# Fitting a nanobody to spermidine N(1)-acetyltransferase

Charged side chains prefer water, while greasy ones prefer to be covered. This site on bacterial spermidine N(1)-acetyltransferase has both, with glutamates, arginines and lysines lying among leucine, valine and tryptophan. A binder must cover the nonpolar surface without leaving buried polar groups short of partners.

Target sequence: MKEKIIIREAKPQDAALMLEYLYKIGGESDFLTFGQGELKKSEFEEKEFIENAVKSDNALFLVAEAEGKIVGNLNFAGGKNSKVRHTGEFGVSVLKEYWGQRIGKKLIERLIAWSKEASIIRKINLRVRTDNLRAIALYEDLGFIKEGIIKRDFFIEGKFYDSFSMGLFID

Starting nanobody (VHH): QVQLQESGGGLVQAGGSLRLSCAASGNIDGFYRMGWYRQAPGKEREFVAAIGYGGSTRYADSVKGRFTISRDNAKNTVYLQMNSLKPEDTAVYYCASLVNGYWGQGTQVTVSS

Structure prediction before any mutation:
Amino acid sequence: MKEKIIIREAKPQDAALMLEYLYKIGGESDFLTFGQGELKKSEFEEKEFIENAVKSDNALFLVAEAEGKIVGNLNFAGGKNSKVRHTGEFGVSVLKEYWGQRIGKKLIERLIAWSKEASIIRKINLRVRTDNLRAIALYEDLGFIKEGIIKRDFFIEGKFYDSFSMGLFID
Amino acid sequence: QVQLQESGGGLVQAGGSLRLSCAASGNIDGFYRMGWYRQAPGKEREFVAAIGYGGSTRYADSVKGRFTISRDNAKNTVYLQMNSLKPEDTAVYYCASLVNGYWGQGTQVTVSS
């Protein structure tokens, strides 16, 4: 059955659902830095993380919700110190079951719109595996440009993998 | 679901003032970042002002010094104080939670010369 996907800001009450999501997504993708079950956060720690993001004027924590479950996530964290508060990095992920519905694109578009209209953000950064061609194409379509390469960013099953550093200017 | 209801619009003479309100009801958890937008006849909707949960504000250049956005978290309400109004401020004004994708129905502001 088709289910409506709601993209919204995370709330502290999402903590348990978010941990369940992180458990599932860690087992689905080699492009994430953690595996299934590796994130050892308590519900209290996740709740506080969400609370801090909500109160920040340079952070944004988004979820994609379907059928009362979290199926996608975007977390943007701006710099803490005054000279770097205008910039930040995000990560985005979507459960494989929900691929092909442009959820990742919609999450990033909300971040970009927020940055342009309601925040102090002037630069959005990301890191992406160099072999993640679909994600790179998506980011380039949204206006991100490659700025560098991070060598040996991943070590999986005895192999090293590199990442691109990409950025988008917000003016 | 969430409902955003604007009020306070109307007809006012140039140089006058209006105060718009945006009351949020329903499941309002997650409505931390709010804004005001406007759309004049035949024009695209444009940004007016935004306010973060901690009270940080941002304004379009066309309204800086004349408009003030504020919020009352106890009432789940956001305000737009509009002073020194000009005929070019005539528009439908919308309250929005942009990041959550919710918009109000709009309230008409008409500034007569």
């Amino acid at each position: 059955m088709k289910e409506k996907i709601i993209i919204r800001e995370a709330k502290p009450q999402d903590a348990a659902l978010m941990l369940e999501y992180l458990y599932k997504i860690g087992g689905e993708s080699d492009f994430l830095t953690f595996g299934q079950g590796e994130l050892k956060k308590s519900e209290f720690e996740e709740k506080e993380f969400i609370e801090n993001a909500v109160k920040s004027d340079n952070a944004l924590f988004l979820v994609a919700e379907a059928e009362g479950k979290i199926v996608g996530n975007l977390n943007f964290a701006g710099g803490k110190n005054s000279k770097v508060r205008h910039t930040g990095e995000f990560g985005v992920s979507v459960l494989k079951e929900y691929w092909g519905q442009r959820i990742g694109k919609k999450l990033i578009e909300r971040l970009i719109a927020w940055s342009k209209e309601a925040s102090i953000i002037r630069k959005i950064n990301l890191r992406v595996r160099t072999d993640n061609l679909r994600a790179i194409a998506l980011y380039e379509d949204l206006g991100f440009i490659k700025e560098g390469i991070i060598k040996r960013d991943f070590f999986i099953e005895g192999k090293f993998y590199d990442s691109f550093s990409m950025g988008l200017f917000i003016d | 679901q969430v409902q955003l209801q604007e009020s306070g619009g109307g007809l006012v003479q140039a140089g006058g003032s209006l105060r718009l309100s945006c009351a949020a009801s329903g499941n309002i958890d997650g409505f931390y970042r709010m804004g005001w937008y406007r759309q004049a006849p035949g024009k695209e909707r444009e940004f007016v002002a935004a306010i973060g949960y901690g009270g940080s504000t941002r304004y379009a250049d066309s309204v800086k010094g004349r408009f003030t956005i504020s919020r009352d978290n106890a009432k789940n309400t956001v305000y737009l104080q509009m002073n020194s109004l000009k005929p070019e401020d005539t528009a439908v004004y919308y309250c929005a939670s942009l990041v959550n994708g919710y918009w109000g129905q709009g309230t008409q502001v008409t500034v007569s010369s």

All structures here are computer models, and every binding outcome is a prediction drawn from them rather than a measurement. Numbering is sequential along each chain, not by an antibody scheme; CDR1, CDR2 and CDR3 are the nanobody's binding loops. Replacements are always in the binder, and each variant is compared with the parent sequence, the best design up to that point.

## Asp29Ile

Problem: Asp29 in CDR1 rests against target Lys11. Is Asp29Ile predicted to make the binder stickier?

Solution: No, about equally sticky, so the parent sequence stays. Isoleucine also leans on Lys11, suggesting that a negative charge is dispensable here.

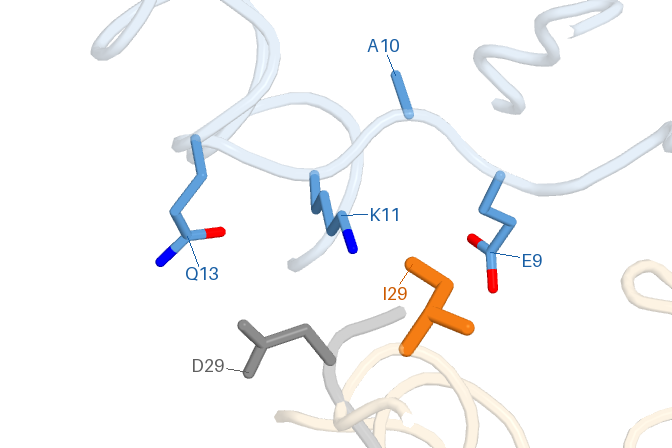
Asp29Ile beside target Lys11 and Gln13, with the old side chain gray, the new one orange and target residues blue. Here and below, any dashes link polar atoms that lie close in one sampled model; the text follows the consensus of the predictions, so the two can differ.

## Tyr32Phe, Ala50Thr and Asn100Ile

Problem: Tyr32 (CDR1) touches target Val54, and Ala50 (CDR2) target Ala118. Asn100 (CDR3) meets target Arg8 and hydrogen-bonds to the backbone of target Glu9. In the model, do these replacements undermine what the parent sequence does well?

Solution: Yes, they undermine it, and no reliable binding arrangement emerges. Isoleucine cannot make asparagine's side-chain hydrogen bond, but the lost tyrosine hydroxyl or the bulkier threonine could also matter.

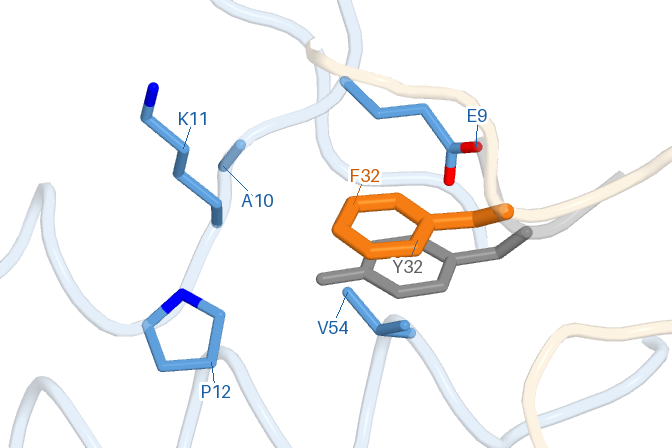
Tyr32Phe near target Glu9, Lys11 and Val54.

## Arg33Gly, Ser56Gly and Leu98Val

Problem: Arg33 (CDR1) forms a salt bridge with target Glu9, hydrogen-bonds to the target backbone at Ala53, Ser56 and Ala59, and lies against Leu60 and Trp114. The binder's own Ser56 (CDR2) grazes target Asp57, while Leu98 (CDR3) contacts target Ala113 and Glu117. What consequence do these replacements have for predicted binding?

Solution: It becomes much weaker, with no trustworthy placement of the binder. Removing arginine's whole network is the likeliest cause, though it is not tested alone.

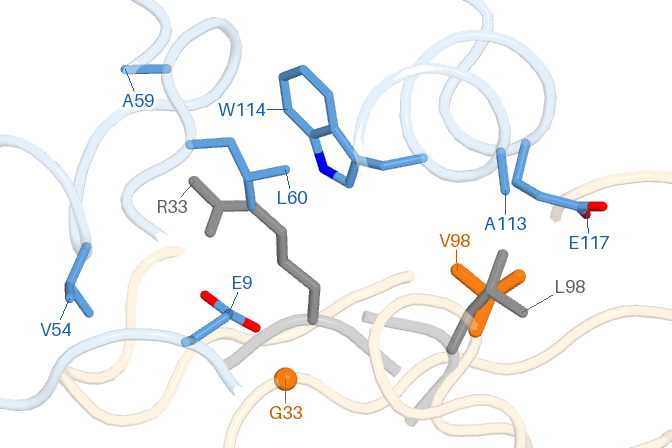
Arg33Gly and Leu98Val with target Glu9, Leu60, Trp114 and Glu117.

## Asn100Trp

Problem: Asn100 sits against target Arg8 and bonds to the Glu9 backbone. Characterise the computed effect of Asn100Trp on binding.

Solution: Strongly unfavourable: predicted binding suffers, and the complex becomes uncertain. The large indole probably cannot fit where a small amide reaches the target's strand.

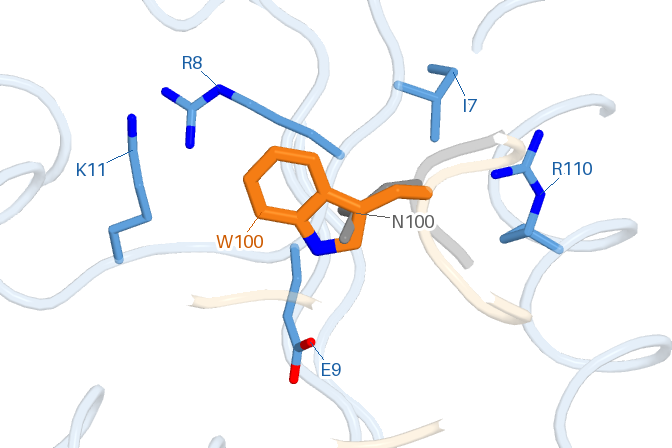
Asn100Trp beside target Arg8, Glu9 and Arg110.

## Phe31Met, Gly54Lys and Leu98Ile

Problem: Phe31 (CDR1) and Gly54 (CDR2) make no consistent target contact, whereas Leu98 touches target Ala113 and Glu117. Is the effect of these replacements on predicted affinity positive, negative or null?

Solution: Essentially null, and the parent sequence is kept. Met31 stays uninvolved, Lys54 reaches target Lys55, and Ile98 only brushes target Ala118. Either leucine's packing matters little or the new contact offsets its loss.

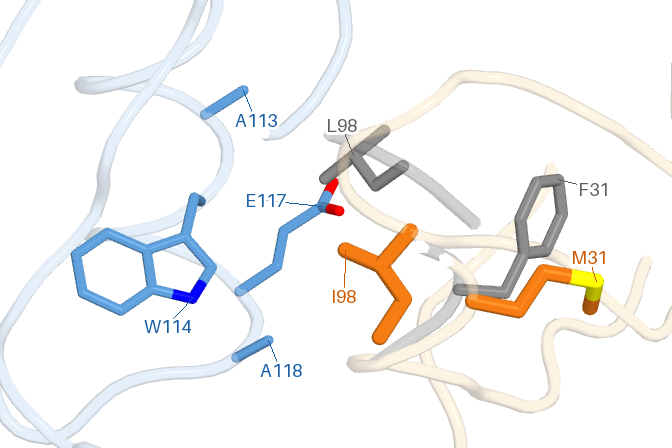
Leu98Ile and Phe31Met, shown with target Ala113, Glu117 and Ala118.

## Asn100Gln

Problem: Glutamine keeps the amide with which Asn100 bonds to the target's Glu9 backbone, but adds a methylene. What's the predicted verdict on Asn100Gln?

Solution: Unfavourable, with weaker binding expected and no dependable docking. Since the chemical group is unchanged, its reach appears to matter.

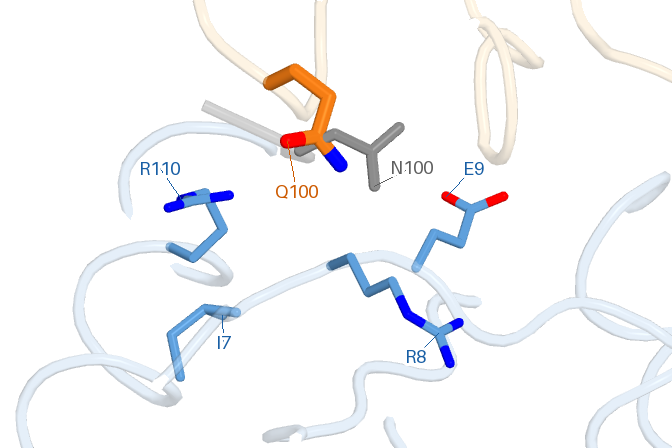
Asn100Gln next to target Ile7, Arg8 and Glu9.

## Leu98Glu, Val99Leu and Gly101Glu

Problem: In CDR3, Leu98 contacts target Ala113 and Glu117. Val99 nestles against target Glu9, Leu60 and Trp114, its backbone bonding to target Arg110, which Gly101 just reaches. Do these replacements make the modelled binder stickier?

Solution: No, far less sticky, and its position is unresolved. Glu98 might repel target Glu117, Leu99 might crowd its niche, and losing glycine might strain the loop. Their effects cannot be separated.

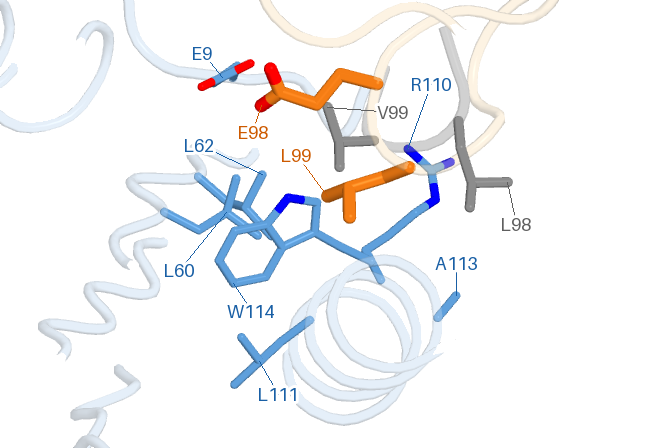
Val99Leu and Leu98Glu, overlaid on the parent's pose, near target Leu60, Ala113 and Trp114.

## Gly30Arg, Tyr53Ser and Arg58Pro

Problem: Gly30 (CDR1) skims target Glu9. In CDR2, Tyr53 covers target Val54 and Lys55, and Arg58 touches target Ala118. Are these replacements predicted to undermine the parent sequence's grip?

Solution: No, the variant keeps pace, though it is not adopted. Arg30 finds no lasting partner, and Pro58 still meets Ala118. Ser53 retains Lys55 and hydrogen-bonds to the Val54 backbone, while the CDR2 backbone gains bonds to target Lys55 and Asp57. Binder Tyr37 loses its packing against target Glu117, as does Asn100 against target Arg8, so gains and losses may cancel.

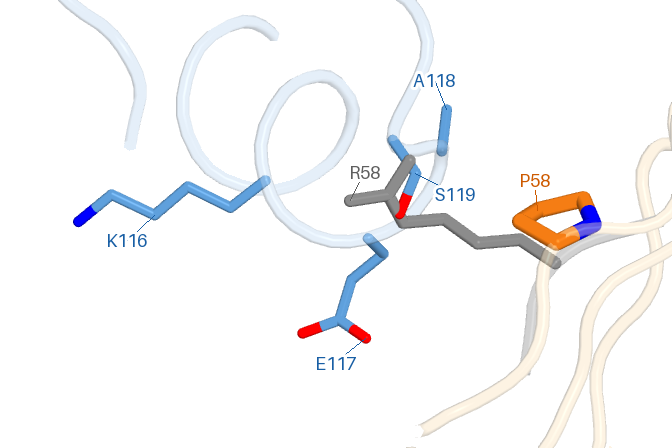
Arg58Pro beside target Glu117, Ala118 and Ser119.

## Asn100Tyr

Problem: Tyrosine offers a ring and a hydroxyl where Asn100 meets target Arg8 and the Glu9 backbone. What consequence does Asn100Tyr have for computed binding?

Solution: Binding is predicted to weaken, and the model settles on no clear arrangement. The hydroxyl probably lies too far out to substitute for the amide.

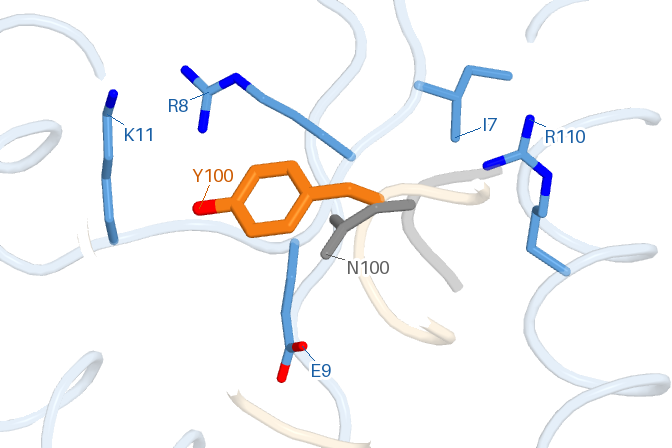
Asn100Tyr, superimposed on the parent's pose, with target Arg8, Glu9 and Lys11.

## Tyr32Arg

Problem: Tyr32 lies against the nonpolar target residue Val54. Characterise the predicted effect of Tyr32Arg on binding.

Solution: Very unfavourable: modelled binding suffers, and the binder cannot be placed reliably. A flexible, charged chain probably covers valine less well than a ring, and it puts another positive charge beside binder Arg33.

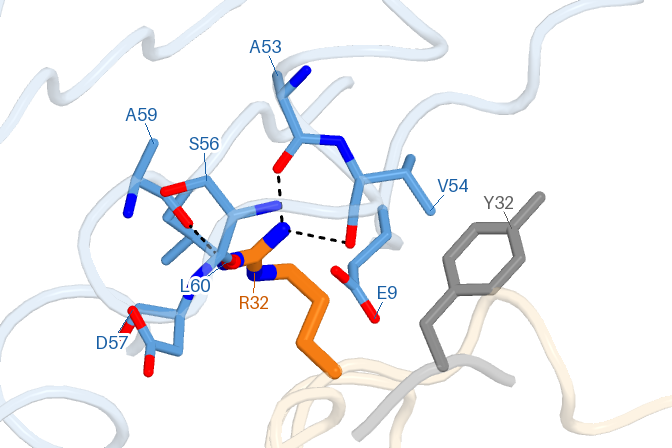
Tyr32Arg near target Glu9, Val54 and Asp57.

## Asn100Lys

Problem: Asn100 presents a neutral amide to target Arg8 and the Glu9 backbone. Is the effect of Asn100Lys on predicted affinity positive, negative or null?

Solution: Sharply negative, without a convincing complex. Like the other longer side chains, lysine probably overshoots the backbone, and target Arg8 may also repel it.

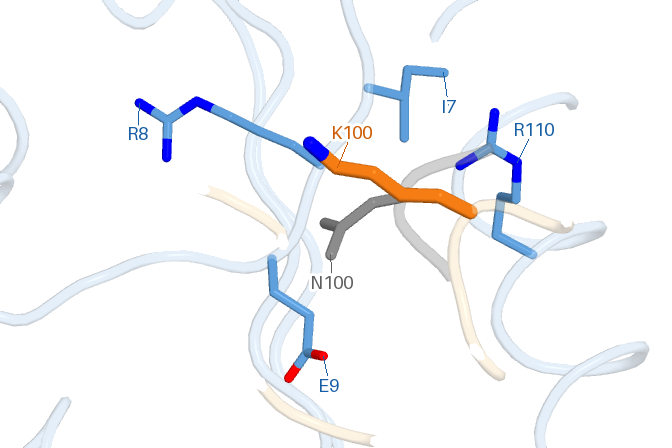
Asn100Lys alongside target Arg8, Glu9 and Arg110.

## Tyr32Lys, Arg33Ile and Val99Asp

Problem: Tyr32 touches target Val54, Arg33 links target Glu9 to the backbone around Ala53, and Val99 contacts target Glu9, Leu60 and Trp114. What's the model's verdict on replacing them together?

Solution: Unfavourable, with much weaker predicted binding and no credible pose. Each replacement is suspect: the ring disappears, the salt bridge becomes impossible, and aspartate brings negative charge to a greasy niche beside Glu9.

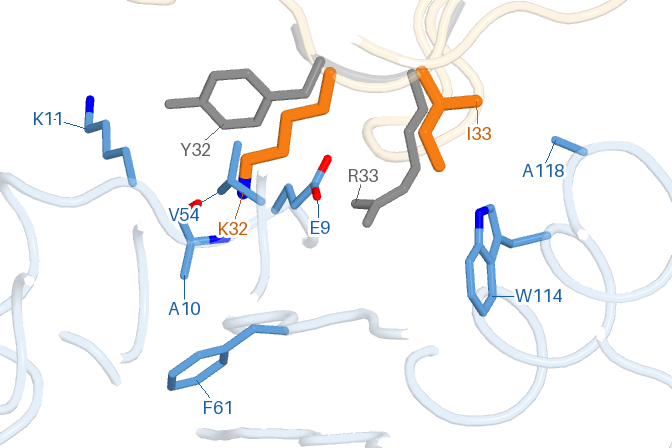
Arg33Ile and Tyr32Lys, overlaid on the parent's pose, with target Glu9, Lys11 and Val54.

## Val99Phe

Problem: Val99 sits against target Glu9, Leu60 and Trp114. Is Val99Phe expected to make the binder stickier?

Solution: No, less sticky, and the docking is left in doubt. Although the niche is largely hydrophobic, it seems too small for a phenyl ring.

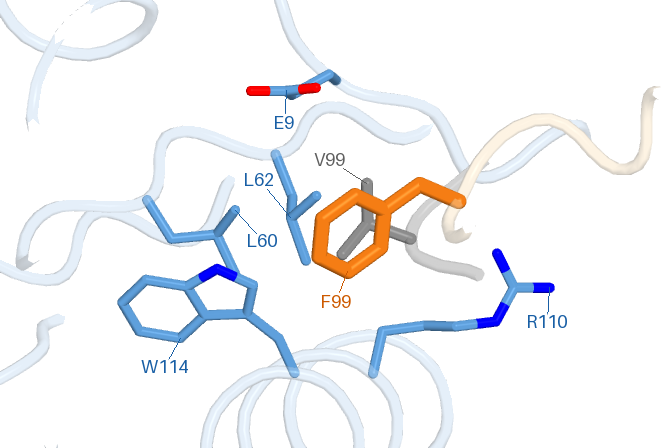
Val99Phe among target Glu9, Leu60, Leu62 and Trp114.

## Tyr53Ile, Arg58Glu and Asn100Asp

Problem: Tyr53 contacts target Val54 and Lys55, Arg58 target Ala118, and Asn100 target Arg8 and the Glu9 backbone. Do these replacements undermine the parent sequence's predicted binding?

Solution: Yes, severely, and no firm arrangement is found. Aspartate matches asparagine's size but cannot donate a side-chain hydrogen bond, and Glu58 may repel nearby target Glu117. Neither explanation is isolated from the other or from Tyr53Ile.

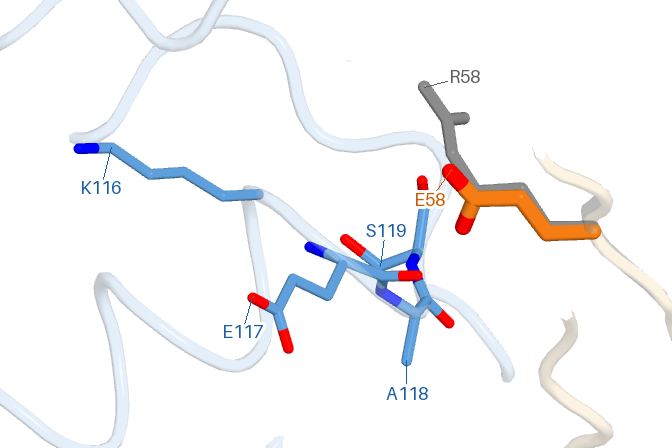
Arg58Glu, placed on the parent's pose, near target Lys116, Glu117 and Ala118.

## Leu98Arg

Problem: Leu98 rests against Ala113 and Glu117 on a target helix. What consequence does Leu98Arg have for predicted binding?

Solution: It becomes stronger, and this variant is now the parent sequence. Arg98 forms a salt bridge with Glu117, probably supplying a charge partner that leucine cannot. This also fits the decline of the earlier variant containing Leu98Glu.

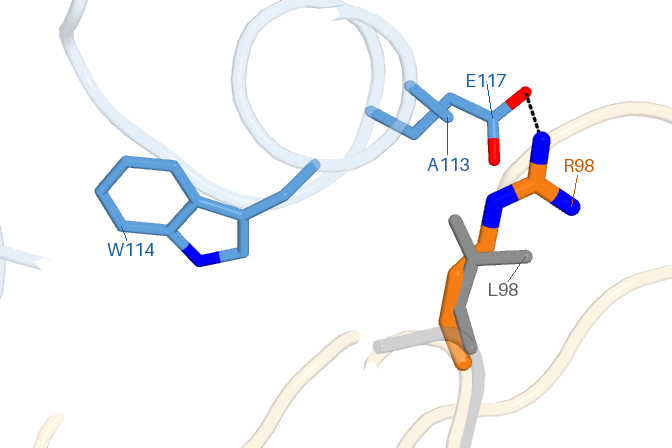
Leu98Arg facing target Ala113, Trp114 and Glu117.

## Ala50Val, Tyr53Lys and Arg58Tyr

Problem: In the new parent sequence, Ala50 touches target Ala118, Tyr53 target Val54 and Lys55, and Arg58 target Ser119 and Ile120. Characterise the computed effect of these CDR2 replacements on binding.

Solution: Highly unfavourable: predicted binding suffers, with no reliable placement. Valine may crowd Ala118, or Lys53 may repel target Lys55, but the contacts do not identify a cause.

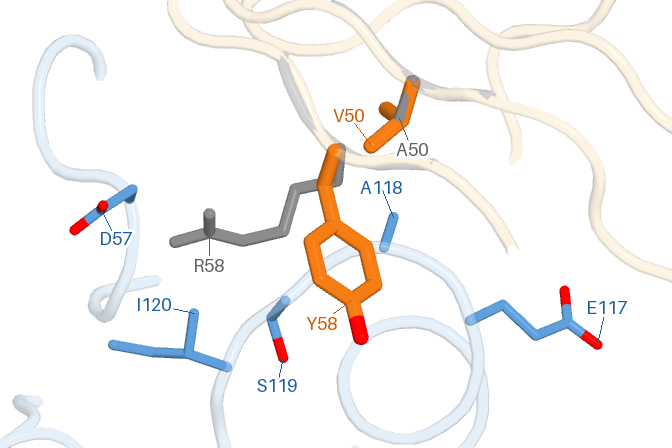
Arg58Tyr and Ala50Val, overlaid on the parent's pose, by target Ala118, Ser119 and Ile120.

## Asp29Trp, Arg33Thr and Arg98Glu

Problem: Asp29 touches target Lys11, while Arg33 and Arg98 form salt bridges with target Glu9 and Glu117, respectively. Is the effect of these replacements on predicted affinity positive, negative or null?

Solution: Strongly negative, and the complex is poorly defined. Losing both salt bridges and setting an acid opposite Glu117 is a plausible reason; tryptophan's share is unknown.

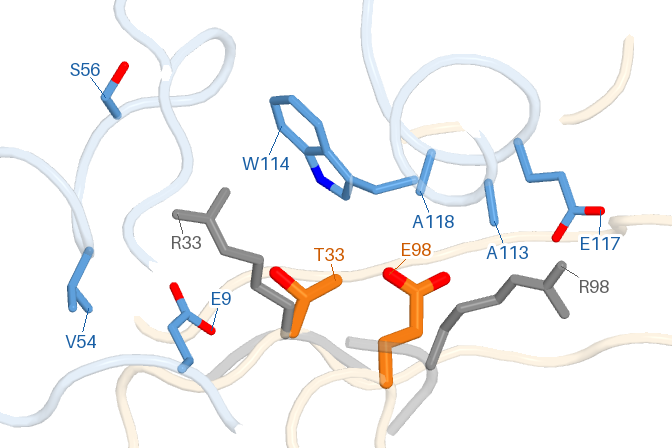
Arg33Thr and Arg98Glu with target Glu9, Trp114 and Glu117.

## Ser56Ala, Arg58Pro and Val99Thr

Problem: Binder Ser56 grazes target Asp57, and Arg58 meets target Ser119 and Ile120. Val99 contacts target Glu9, Leu60 and Trp114, with a backbone bond to target Arg110. What's the predicted verdict on these replacements?

Solution: Favourable: modelled binding improves, and all three are carried forward. Thr99 keeps valine's contacts and adds a hydrogen bond to Glu9. Ala56 still only brushes Asp57, and Pro58 meets target Ala118, which binder Ala50 leaves. Arg98 gains contact with target Ala113. Threonine's valine-like shape and added hydroxyl offer an appealing explanation, but no replacement here can take sole credit.

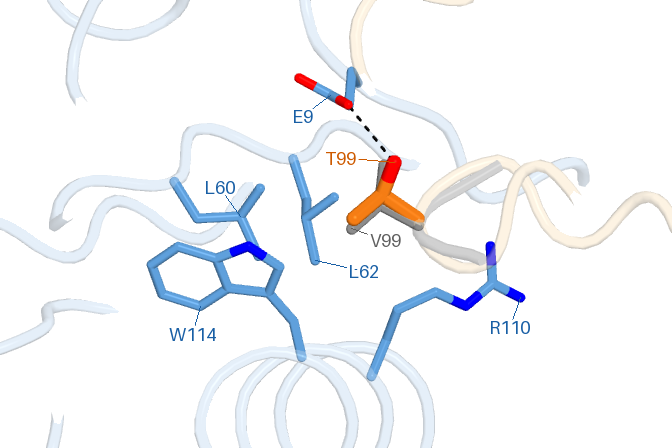
Val99Thr beside target Glu9, Leu60, Arg110 and Trp114.

## The resulting design

The best design overall combines Ser56Ala, Arg58Pro, Leu98Arg and Val99Thr. It is predicted to bind far better than the starting nanobody, although confidence in its modelled interface is only moderate.

Final sequence: QVQLQESGGGLVQAGGSLRLSCAASGNIDGFYRMGWYRQAPGKEREFVAAIGYGGATPYADSVKGRFTISRDNAKNTVYLQMNSLKPEDTAVYYCASRTNGYWGQGTQVTVSS

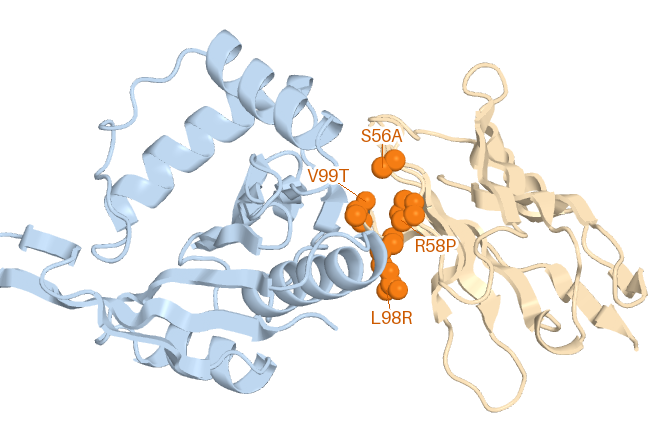
The whole final complex, with the target pale blue, the binder pale orange and side chains that differ from the start as orange spheres.

## What this target wants from a binder

The predictions favour positive partners for the target's glutamates. Binder Arg98 pairs with Glu117, which framework residues Tyr37 and Phe47 also contact. Binder Arg33 pairs with Glu9 and bonds to nearby target backbone; every variant lacking it fares much worse, though always with other replacements present.

They also favour a close fit in CDR3. Position 99 suits a small branched residue, valine or threonine, against target Leu60 and Trp114. Position 100 suits asparagine, whose short amide reaches the target's Glu9 backbone. In CDR1, they favour keeping Tyr32 against target Val54. Binder positions 29 to 31, 53, 54, 56 and 58 accept at least some change.

The models argue against bulky residues at 99, longer side chains at 100 and arginine at 32. On the less certain evidence of combined replacements, they also discourage acids at 98 to 100 and larger residues at 50.